The target was dephospho-CoA kinase from a Candidatus Woesearchaeota archaeon.

Target sequence: MIIGLTGTICAGKSEVAKYLKSKGFECFVYSDILREEAAKRCIEQTRENLQKLGSSMKKEYGDGVLSKKILERVKTGKAVVDGVRTPCEVNELRRADDFFLIGVNAPPKVRYTRLRGRGRDGDPSSYEEFKRIDNLENRGKTEGQKINKCIKMADFLIINYGTLEDLKKKVDKMSEIFH

Starting minibinder: QDEAFERLARFLGENVARNLRRQVEEASEEEAQGFFEIALRLADAEEESPEEAREALREFARSMGYDLDELLQ

Structure prediction before any mutation:
Amino acid sequence: MIIGLTGTICAGKSEVAKYLKSKGFECFVYSDILREEAAKRCIEQTRENLQKLGSSMKKEYGDGVLSKKILERVKTGKAVVDGVRTPCEVNELRRADDFFLIGVNAPPKVRYTRLRGRGRDGDPSSYEEFKRIDNLENRGKTEGQKINKCIKMADFLIINYGTLEDLKKKVDKMSEIFH
Amino acid sequence: QDEAFERLARFLGENVARNLRRQVEEASEEEAQGFFEIALRLADAEEESPEEAREALREFARSMGYDLDELLQ
């Protein structure tokens, strides 16, 4: 069973991944694959270098290359892939016999409130700025627009409106399908 | 009601549309506003026919007892 997670900023993907890990799922993140490749190639693991490496690998081996490398690394048959962002990544992961895509979303005001509470550098300082950046990601020819396309490809949509306990209940309902 | 859902499902995917319907059915009016805002953003992501997807969402909202334009003003 391989579960892919896609979703909008501050929708709760990391909490879903954390909960699945506590239930025995092996967690994979695309940046870890890039870090392994960078180490093999003796490339300094700065954010900029990892982005360049990822783009280079996709140009040489195809847009699904990182998903293919994740599939090669799954050991237990129970894995979660956090941060699926493109239809090509989804399509490559679907080559596994038992793959499910989970979309995680929440209302923009809820997501903005969570973003303000985390306090990261470069985060928008107003709700209007948040909406503008969020719209660019969802409406333009950017990574955000691809995330909405991935969400539409999902097998299950979690709308994370409420508490962490509500989120865990929604994951548990879906896990009944995995058995 | 079923026709409105089927139109929405063509644009959002059957699984996503079904999950959305269930969550709207269980929602307070306040929660439903947030759920339809999410659905609208997904409909607007449709490459080929975003206006048709938005209209399908309006019809679905109406079948659930909501006027989409009024709800999201």

All structures and outcomes below were predicted by computation, and none was checked by experiment.

## Mutant 1: positions 34 and 42

Two replacements were made in the binder's third helix: glycine 34 to glutamine and leucine 42 to isoleucine. Gly34 had grazed the target's Pro107, while Leu42 lay against its Asn148, Ile151 and Lys152. The mutant ranked worse than the starting design. Gln34 reached the proline, but Ile42 kept only the lysine, suggesting that a side chain branched nearer the backbone fitted this helical patch poorly.

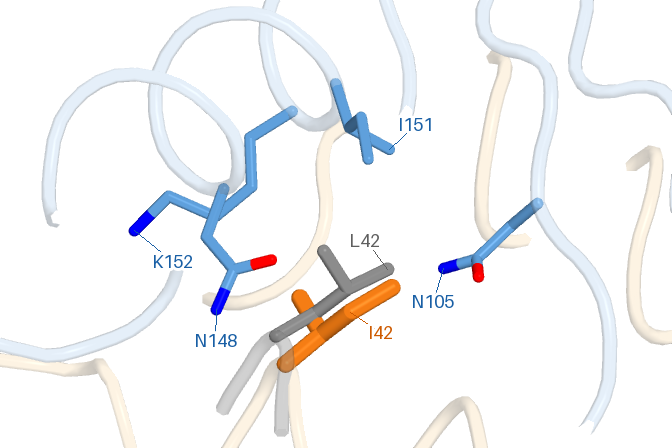
Leucine 42 to isoleucine near the target's Asn148, Ile151 and Lys152, with the old side chain gray, the new one orange and target residues blue. In every panel, a dashed line is a polar contact in that particular model; the discussion ignores those that don't recur across predictions.

## Mutant 2: positions 38 and 45

The same helix received isoleucine 38 to valine and alanine 45 to serine. Ile38 had covered the target's Asn105, Ala106, Pro107 and Ile159; Ala45 only brushed its Asn148 and Lys152. This mutant outperformed the start in silico and became the incumbent. Valine preserved isoleucine's contacts with less bulk, while serine met Asn148 and hydrogen-bonded to Lys152. The added hydroxyl was a plausible contributor, though neither replacement was tested alone.

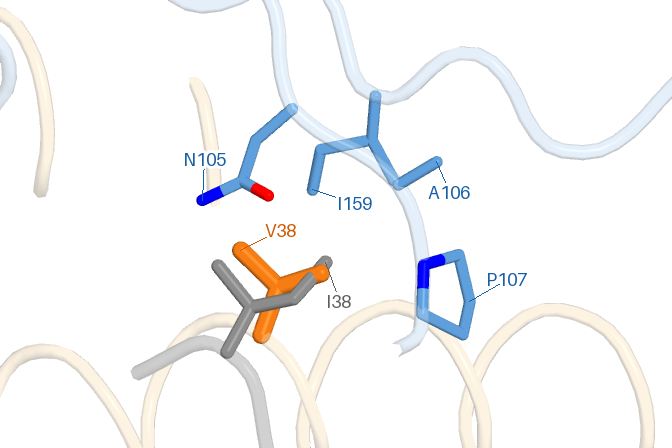
Isoleucine 38 to valine beside the target's Asn105, Ala106, Pro107 and Ile159.

## Mutant 3: positions 16 and 35

Valine 16 to serine, in the second helix, accompanied phenylalanine 35 to isoleucine. Val16 had rested on the target's Lys152 and Leu157, and Phe35 on its Ile159. The pair ranked far worse. Ile35 retained its partner, but Ser16 traded nonpolar contact for a hydrogen bond to the target's Ile151 backbone, and binder Asn19 shifted its backbone bond from Leu157 to Asp155. Losing valine's fit probably cost more than the new bond returned.

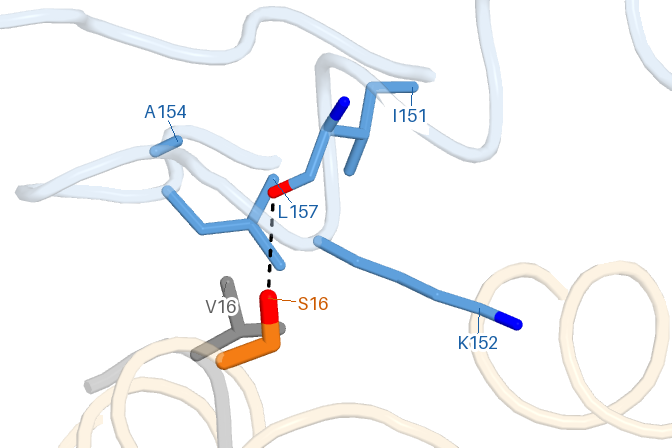
Valine 16 to serine near the target's Ile151, Lys152 and Leu157.

## Mutant 4: positions 23 and 41

The replacements were glutamine 23 to leucine and arginine 41 to glutamate. Gln23 had hydrogen-bonded to the target's Leu157 backbone. Arg41 touched its Pro108, bonded to Asn135 and formed a salt bridge with Asp134, close to the like-charged Arg111. The ranking was essentially unchanged, and the incumbent stayed. Leu23 settled against Ile159, while Glu41 paired with the target's Arg111 and Lys131 but approached Asp134. In this mixed-charge patch, either sign apparently brought both attraction and repulsion.

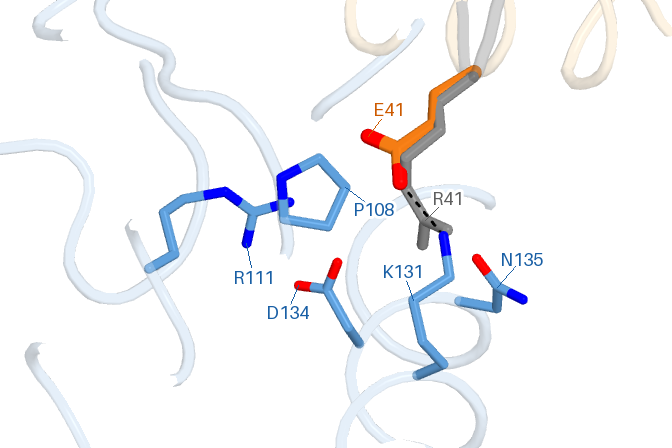
Arginine 41 to glutamate among the target's Arg111, Lys131 and Asp134.

## Mutant 5: positions 12, 30 and 42

This mutant combined leucine 12 to isoleucine, glutamate 30 to arginine and leucine 42 to glutamine. On the target, first-helix Leu12 had skimmed Lys152, third-helix Glu30 hydrogen-bonded to Tyr161, and Leu42 touched Asn148 and Ile151. It underperformed in silico. Ile12 remained marginal, Arg30 scarcely reached the tyrosine, and Gln42 exchanged packing for a bond to the Asn148 backbone. Binder Ser45 also lost its bond to Lys152. Leucine's shape again seemed useful at position 42.

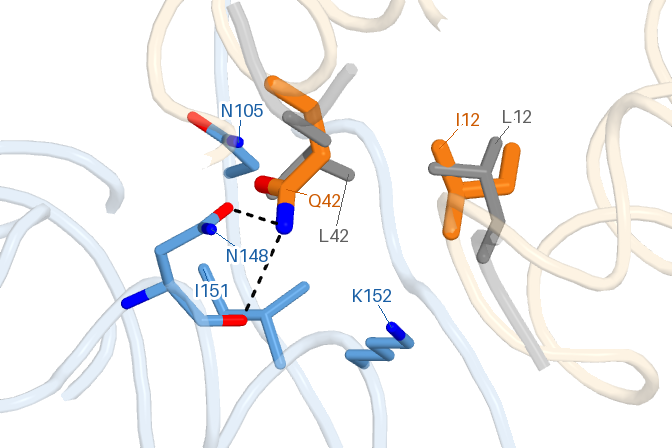
Leucine 42 to glutamine and leucine 12 to isoleucine near the target's Asn148, Ile151 and Lys152.

## Mutant 6: positions 16, 23 and 26

The second helix took valine 16 to leucine, glutamine 23 to phenylalanine and glutamate 26 to glutamine. The original residues had respectively touched the target's Lys152 and Leu157, bonded to its Leu157 backbone, and paired with its Lys173. The result ranked worse. Leu16 made only glancing contact, Phe23 found no stable partner, and Gln26 reduced a salt bridge to a hydrogen bond. Any of these could have contributed; larger side chains had not produced closer packing.

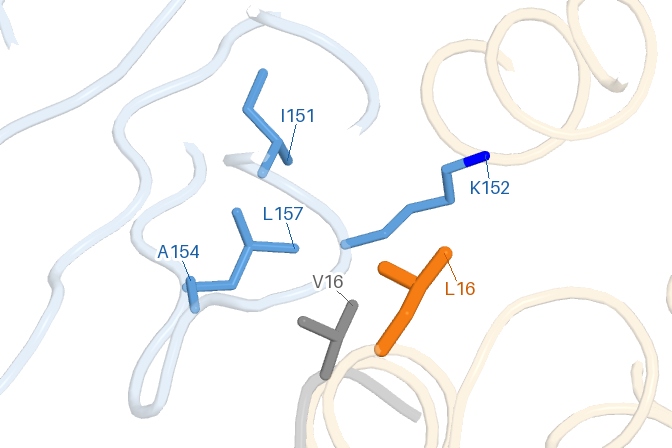
Valine 16 to leucine beside the target's Lys152 and Leu157.

## Mutant 7: positions 20 and 37

Leucine 20 to methionine was paired with glutamate 37 to alanine. Leu20, in the second helix, had lightly touched the target's Ile159; Glu37, in the third, leaned on its Pro108. The incumbent ranked better than this mutant. Met20 reached the target's Leu157, but Ala37 largely left the proline uncovered. Glutamate's carbon chain may have supplied useful packing despite its charged tip.

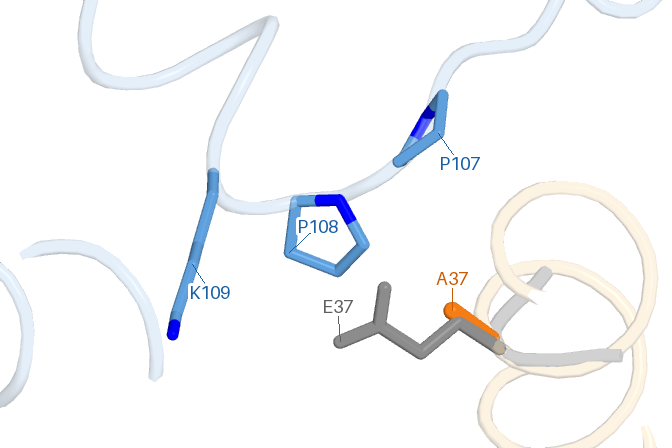
Glutamate 37 to alanine beside the target's Pro108.

## Mutant 8: positions 15 and 30

Asparagine 15 to serine came with glutamate 30 to methionine. Asn15 had contacted the target's Asp155, and Glu30 its Tyr161. In silico, the mutant underperformed by a wide margin. Ser15 had no consistent contact, Met30 appeared against the target's Ala154, Phe156 and Leu157, and binder Val38 left Ile159. Such different partners suggested that the binder had shifted, perhaps drawn by a new hydrophobic side chain.

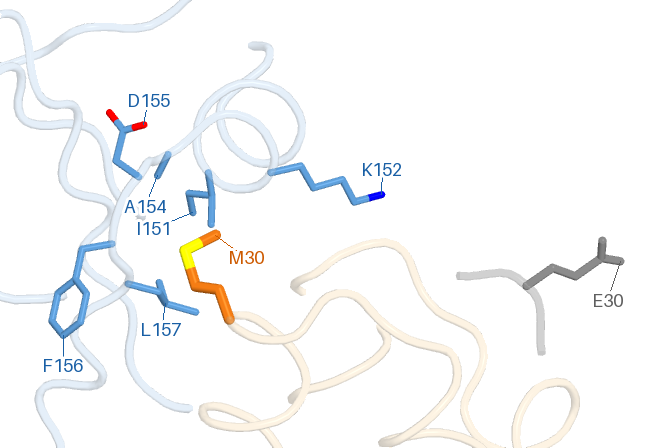
Glutamate 30 to methionine near the target's Ala154, Phe156 and Leu157, with the old binder superimposed on the new pose.

## Mutant 9: positions 12, 30 and 41

Here leucine 12 to isoleucine joined glutamate 30 to alanine and arginine 41 to phenylalanine. On the target, Leu12 had grazed Lys152, Glu30 bonded to Tyr161, and Arg41 engaged Pro108, Asp134 and Asn135. The combination ranked worse. Ile12 changed little, Ala30 lost the hydrogen bond, and Phe41 lay against the target's Asp134, Asn138 and Asn148. An aromatic ring probably suited these polar neighbors less well than either charged residue had.

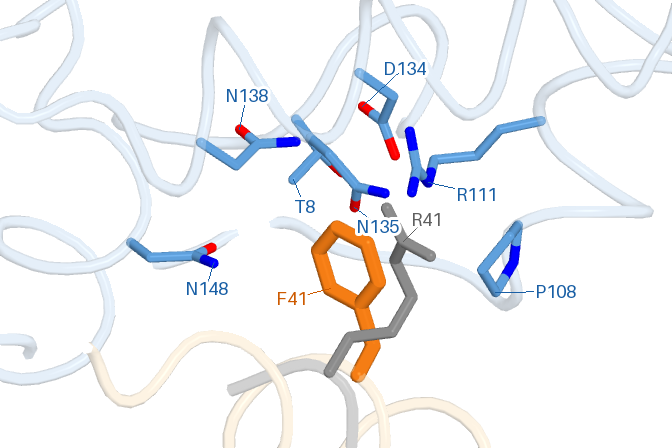
Arginine 41 to phenylalanine among the target's Asp134, Asn138 and Asn148.

## Mutant 10: positions 19, 22 and 34

The replacements were asparagine 19 to alanine, arginine 22 to tryptophan and glycine 34 to alanine. Asn19 had touched the target's Phe156 and bonded to its Leu157 backbone. Arg22 only brushed the target's Phe156 and Ile177, and Gly34 its Pro107 and Tyr161. This mutant ranked better and became the incumbent.

Ala19 nestled against Phe156 and Leu157, Trp22 covered Phe156 and the target's Lys170 and Lys173, and Ala34 met Pro107 and Tyr161. Binder Gln23 gained hydrogen bonds to Lys170 and the Ile159 backbone. A small residue beside a broad ring may have seated the helix better along the target's strand, though credit could not be divided.

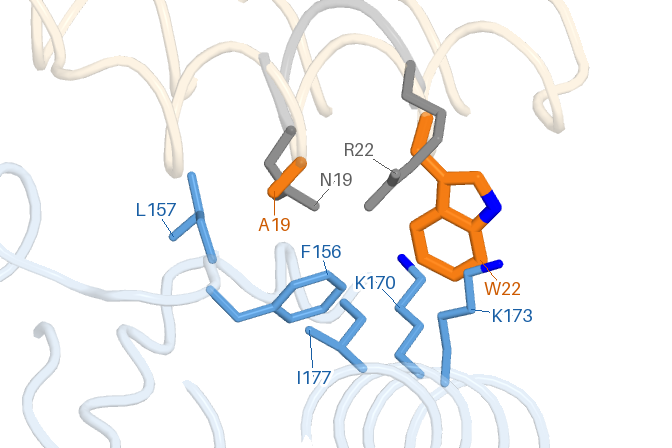
Asparagine 19 to alanine and arginine 22 to tryptophan beside the target's Phe156, Leu157, Lys170 and Lys173.

## Mutant 11: positions 20 and 44

Leucine 20 to glutamine was combined with aspartate 44 to asparagine. Both originals had made only faint contacts, with the target's Ile159 and Arg139 respectively. The mutant ranked far worse. Gln20 hardly reached the target's Leu157, Asn44 had no lasting partner, and binder Gln23 lost its packing against Ile159 and its bond to Lys170. Leu20 may have supported its neighbors or the binder's fold, which its direct contacts would not reveal.

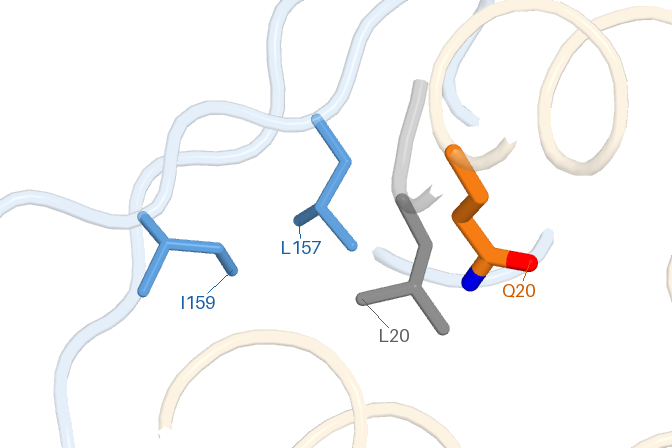
Leucine 20 to glutamine near the target's Leu157 and Ile159.

## Mutant 12: positions 19 and 30

Alanine 19 to phenylalanine accompanied glutamate 30 to leucine. Ala19 had sat against the target's Phe156 and Leu157, while Glu30 bonded to its Tyr161. A large drop in rank followed. Phe19 kept alanine's partners and added the target's Ile158, whereas Leu30 lost the hydrogen bond. The ring may have crowded the strand, although the contacts alone did not explain so steep a fall.

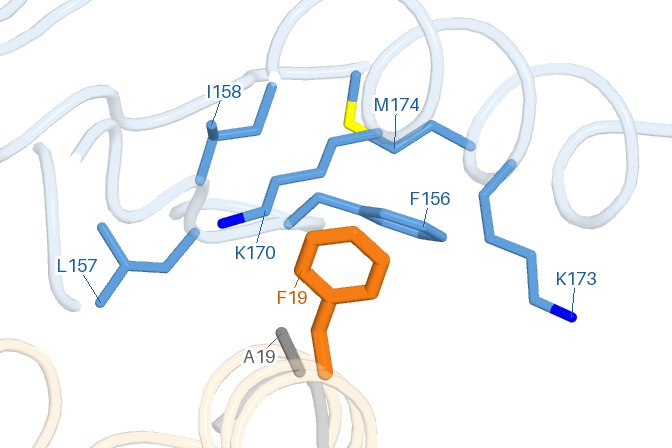
Alanine 19 to phenylalanine beside the target's Phe156, Leu157 and Ile158.

## Mutant 13: positions 19 and 47

This mutant carried alanine 19 to asparagine and glutamate 47 to aspartate. Ala19 had touched the target's Phe156 and Leu157; Glu47, in a loop, had no steady partner. It underperformed the incumbent in silico. Asn19 recovered its backbone bond to Leu157 and Asp47 formed a salt bridge with the target's Lys149, but binder Trp22 and Gln23 lost packing against Lys170. Alanine's small size probably let those neighbors approach more closely.

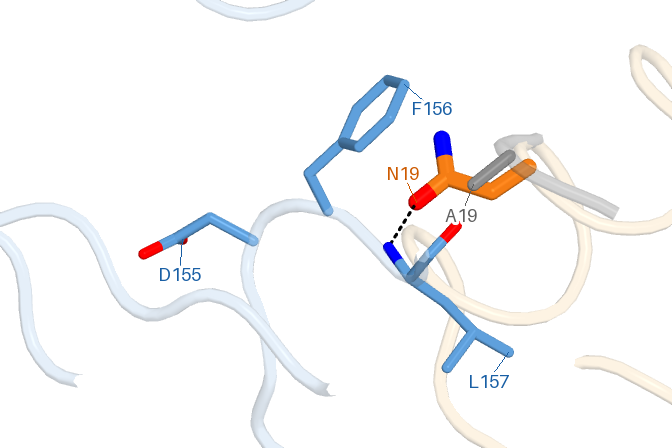
Alanine 19 to asparagine near the target's Phe156 and Leu157.

## Mutant 14: positions 34 and 35

Adjacent third-helix residues changed, alanine 34 to leucine and phenylalanine 35 to isoleucine. Ala34 had met the target's Pro107 and Tyr161, and Phe35 its Ile159. Outperforming the incumbent in silico, the mutant took its place.

Leu34 kept alanine's partners, and Ile35 touched both Ile159 and Tyr161. Binder Leu12 settled onto the target's Lys152, and Leu20 onto its Leu157 and Ile159. Improved nonpolar packing apparently outweighed the loss of binder Glu30's bond to Tyr161. Ile35 had also appeared in mutant 3, so that decline more likely reflected Ser16 or the different surroundings.

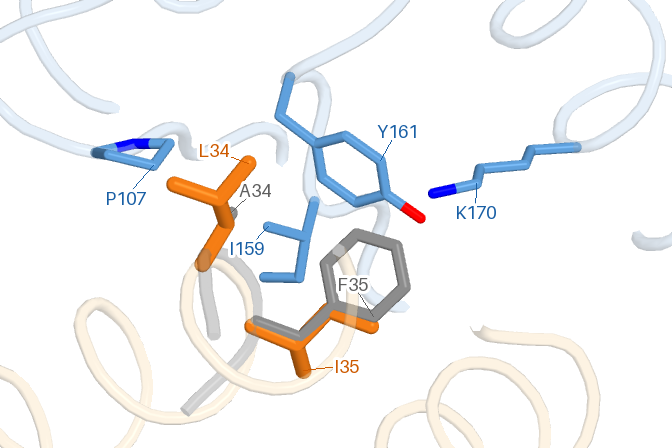
Alanine 34 to leucine and phenylalanine 35 to isoleucine beside the target's Pro107, Ile159 and Tyr161.

## Mutant 15: positions 34, 35 and 47

Leucine 34 to alanine and isoleucine 35 to phenylalanine came with glutamate 47 to aspartate. Leu34 and Ile35 had together covered the target's Pro107, Ile159 and Tyr161, while Glu47 now engaged its Gln145 and Lys149. The mutant ranked worse. Phe35 lost Tyr161, and the shorter Asp47 kept only Lys149. Binder Glu30 regained its bond, but Leu12 and Leu20 lost their packing, supporting the idea that the aliphatic pair helped seat other residues.

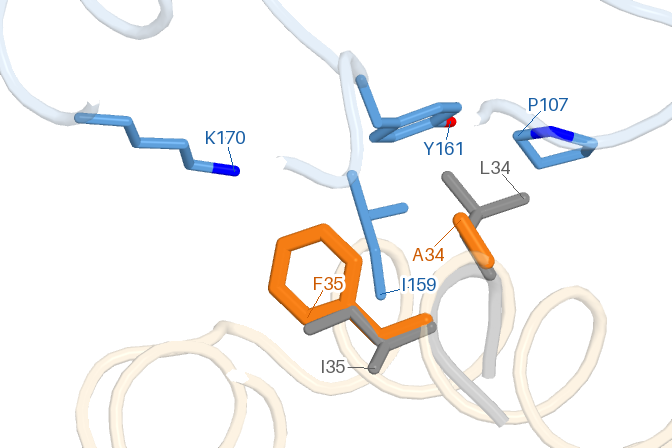
Leucine 34 to alanine and isoleucine 35 to phenylalanine near the target's Pro107, Ile159 and Tyr161.

## Mutant 16: positions 16 and 46

Valine 16 to tyrosine was paired with glutamate 46 to tryptophan. Val16 had touched the target's Lys152 and Leu157, and loop residue Glu46 formed a salt bridge with the same lysine. This mutant fell far below the incumbent in rank. Tyr16 met the target's Ile151 and Leu157, Trp46 lay against Lys152 without balancing its charge, and binder Leu12 and Leu20 lost their packing. Excess bulk and the missing charge pair were both plausible causes.

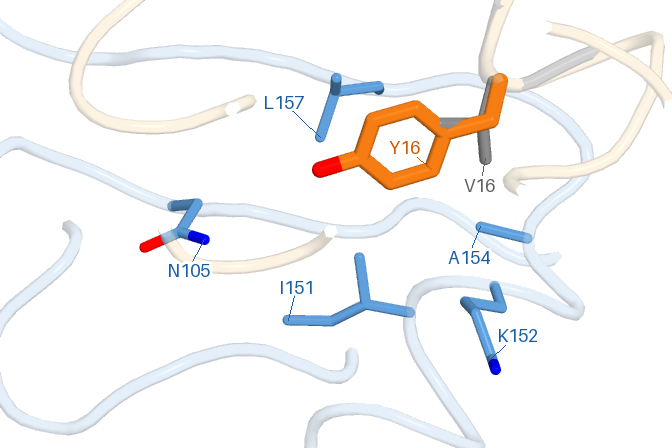
Valine 16 to tyrosine among the target's Ile151, Lys152 and Leu157.

## Mutant 17: positions 16, 23 and 31

The replacements were valine 16 to leucine, glutamine 23 to isoleucine and glutamate 31 to glycine. On the target, Val16 had touched Lys152 and Leu157, Gln23 bonded to Lys170 and the backbone of Leu157 and Ile159, and Glu31 rested on Tyr161. The mutant ranked far worse. It could not be placed reliably on the target, so its contacts were unknown. Isoleucine could not supply glutamine's hydrogen bonds and glycine may have loosened the third helix, but the cause remained uncertain.

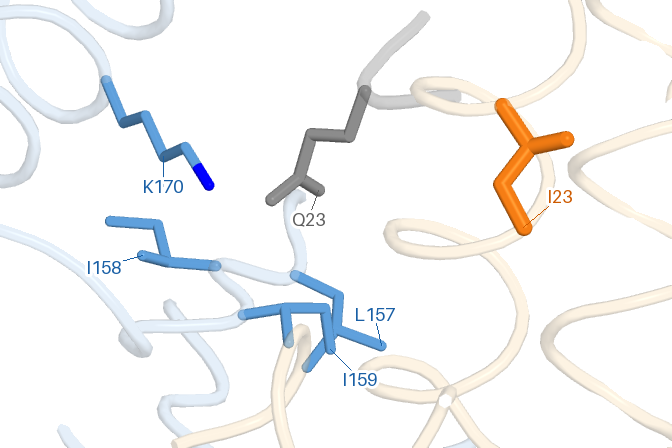
Glutamine 23 to isoleucine near the target's Leu157, Ile159 and Lys170, with the mutant superimposed on the earlier design's pose.

## What the predictions favored

Mutant 14 was the best overall, ranking far better than the start with a confidently predicted interface. It carried Ala19, Trp22, Leu34, Ile35, Val38 and Ser45.

Final sequence: QDEAFERLARFLGENVARALRWQVEEASEEEAQLIFEVALRLADSEEESPEEAREALREFARSMGYDLDELLQ

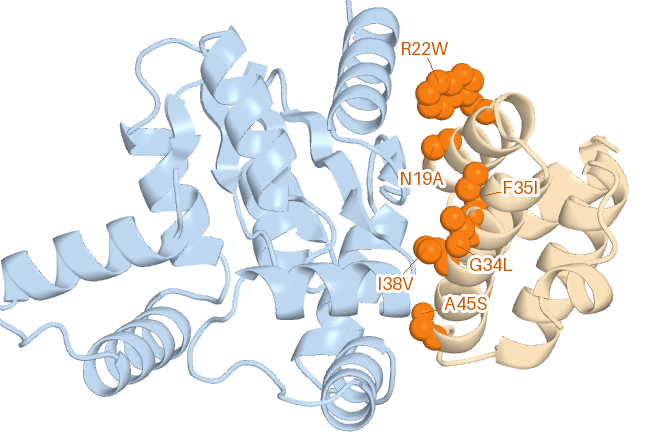
The final complex, with the target pale blue, the binder pale orange and side chains that differ from the start as orange spheres.

The predictions favored close nonpolar packing along the target's strand from Phe156 to Ile159 and around its Pro107 and Tyr161. On the binder's second helix, that meant compact Val16, small Ala19, hydrophobic Leu20 and a broad ring at 22, with Gln23 bonding to the strand's backbone. On the third, it meant aliphatic Leu34, Ile35, Val38 and Leu42. Binder Ser45, Glu46 and Glu47 supplied polar partners for the target's Lys152 and Lys149, while position 41 appeared to accept either charge.

Mutants ranked lower when they replaced Val16, Leu20 or Leu42, enlarged Ala19, shortened Glu47, or put aromatic rings at 23, 41 or 46. Every replacement of Glu30 also accompanied a decline, although its target contact proved dispensable. Because replacements always came in groups, these preferences remained inferences, but the predictions repeatedly favored overall fit above an extra hydrogen bond or a larger side chain.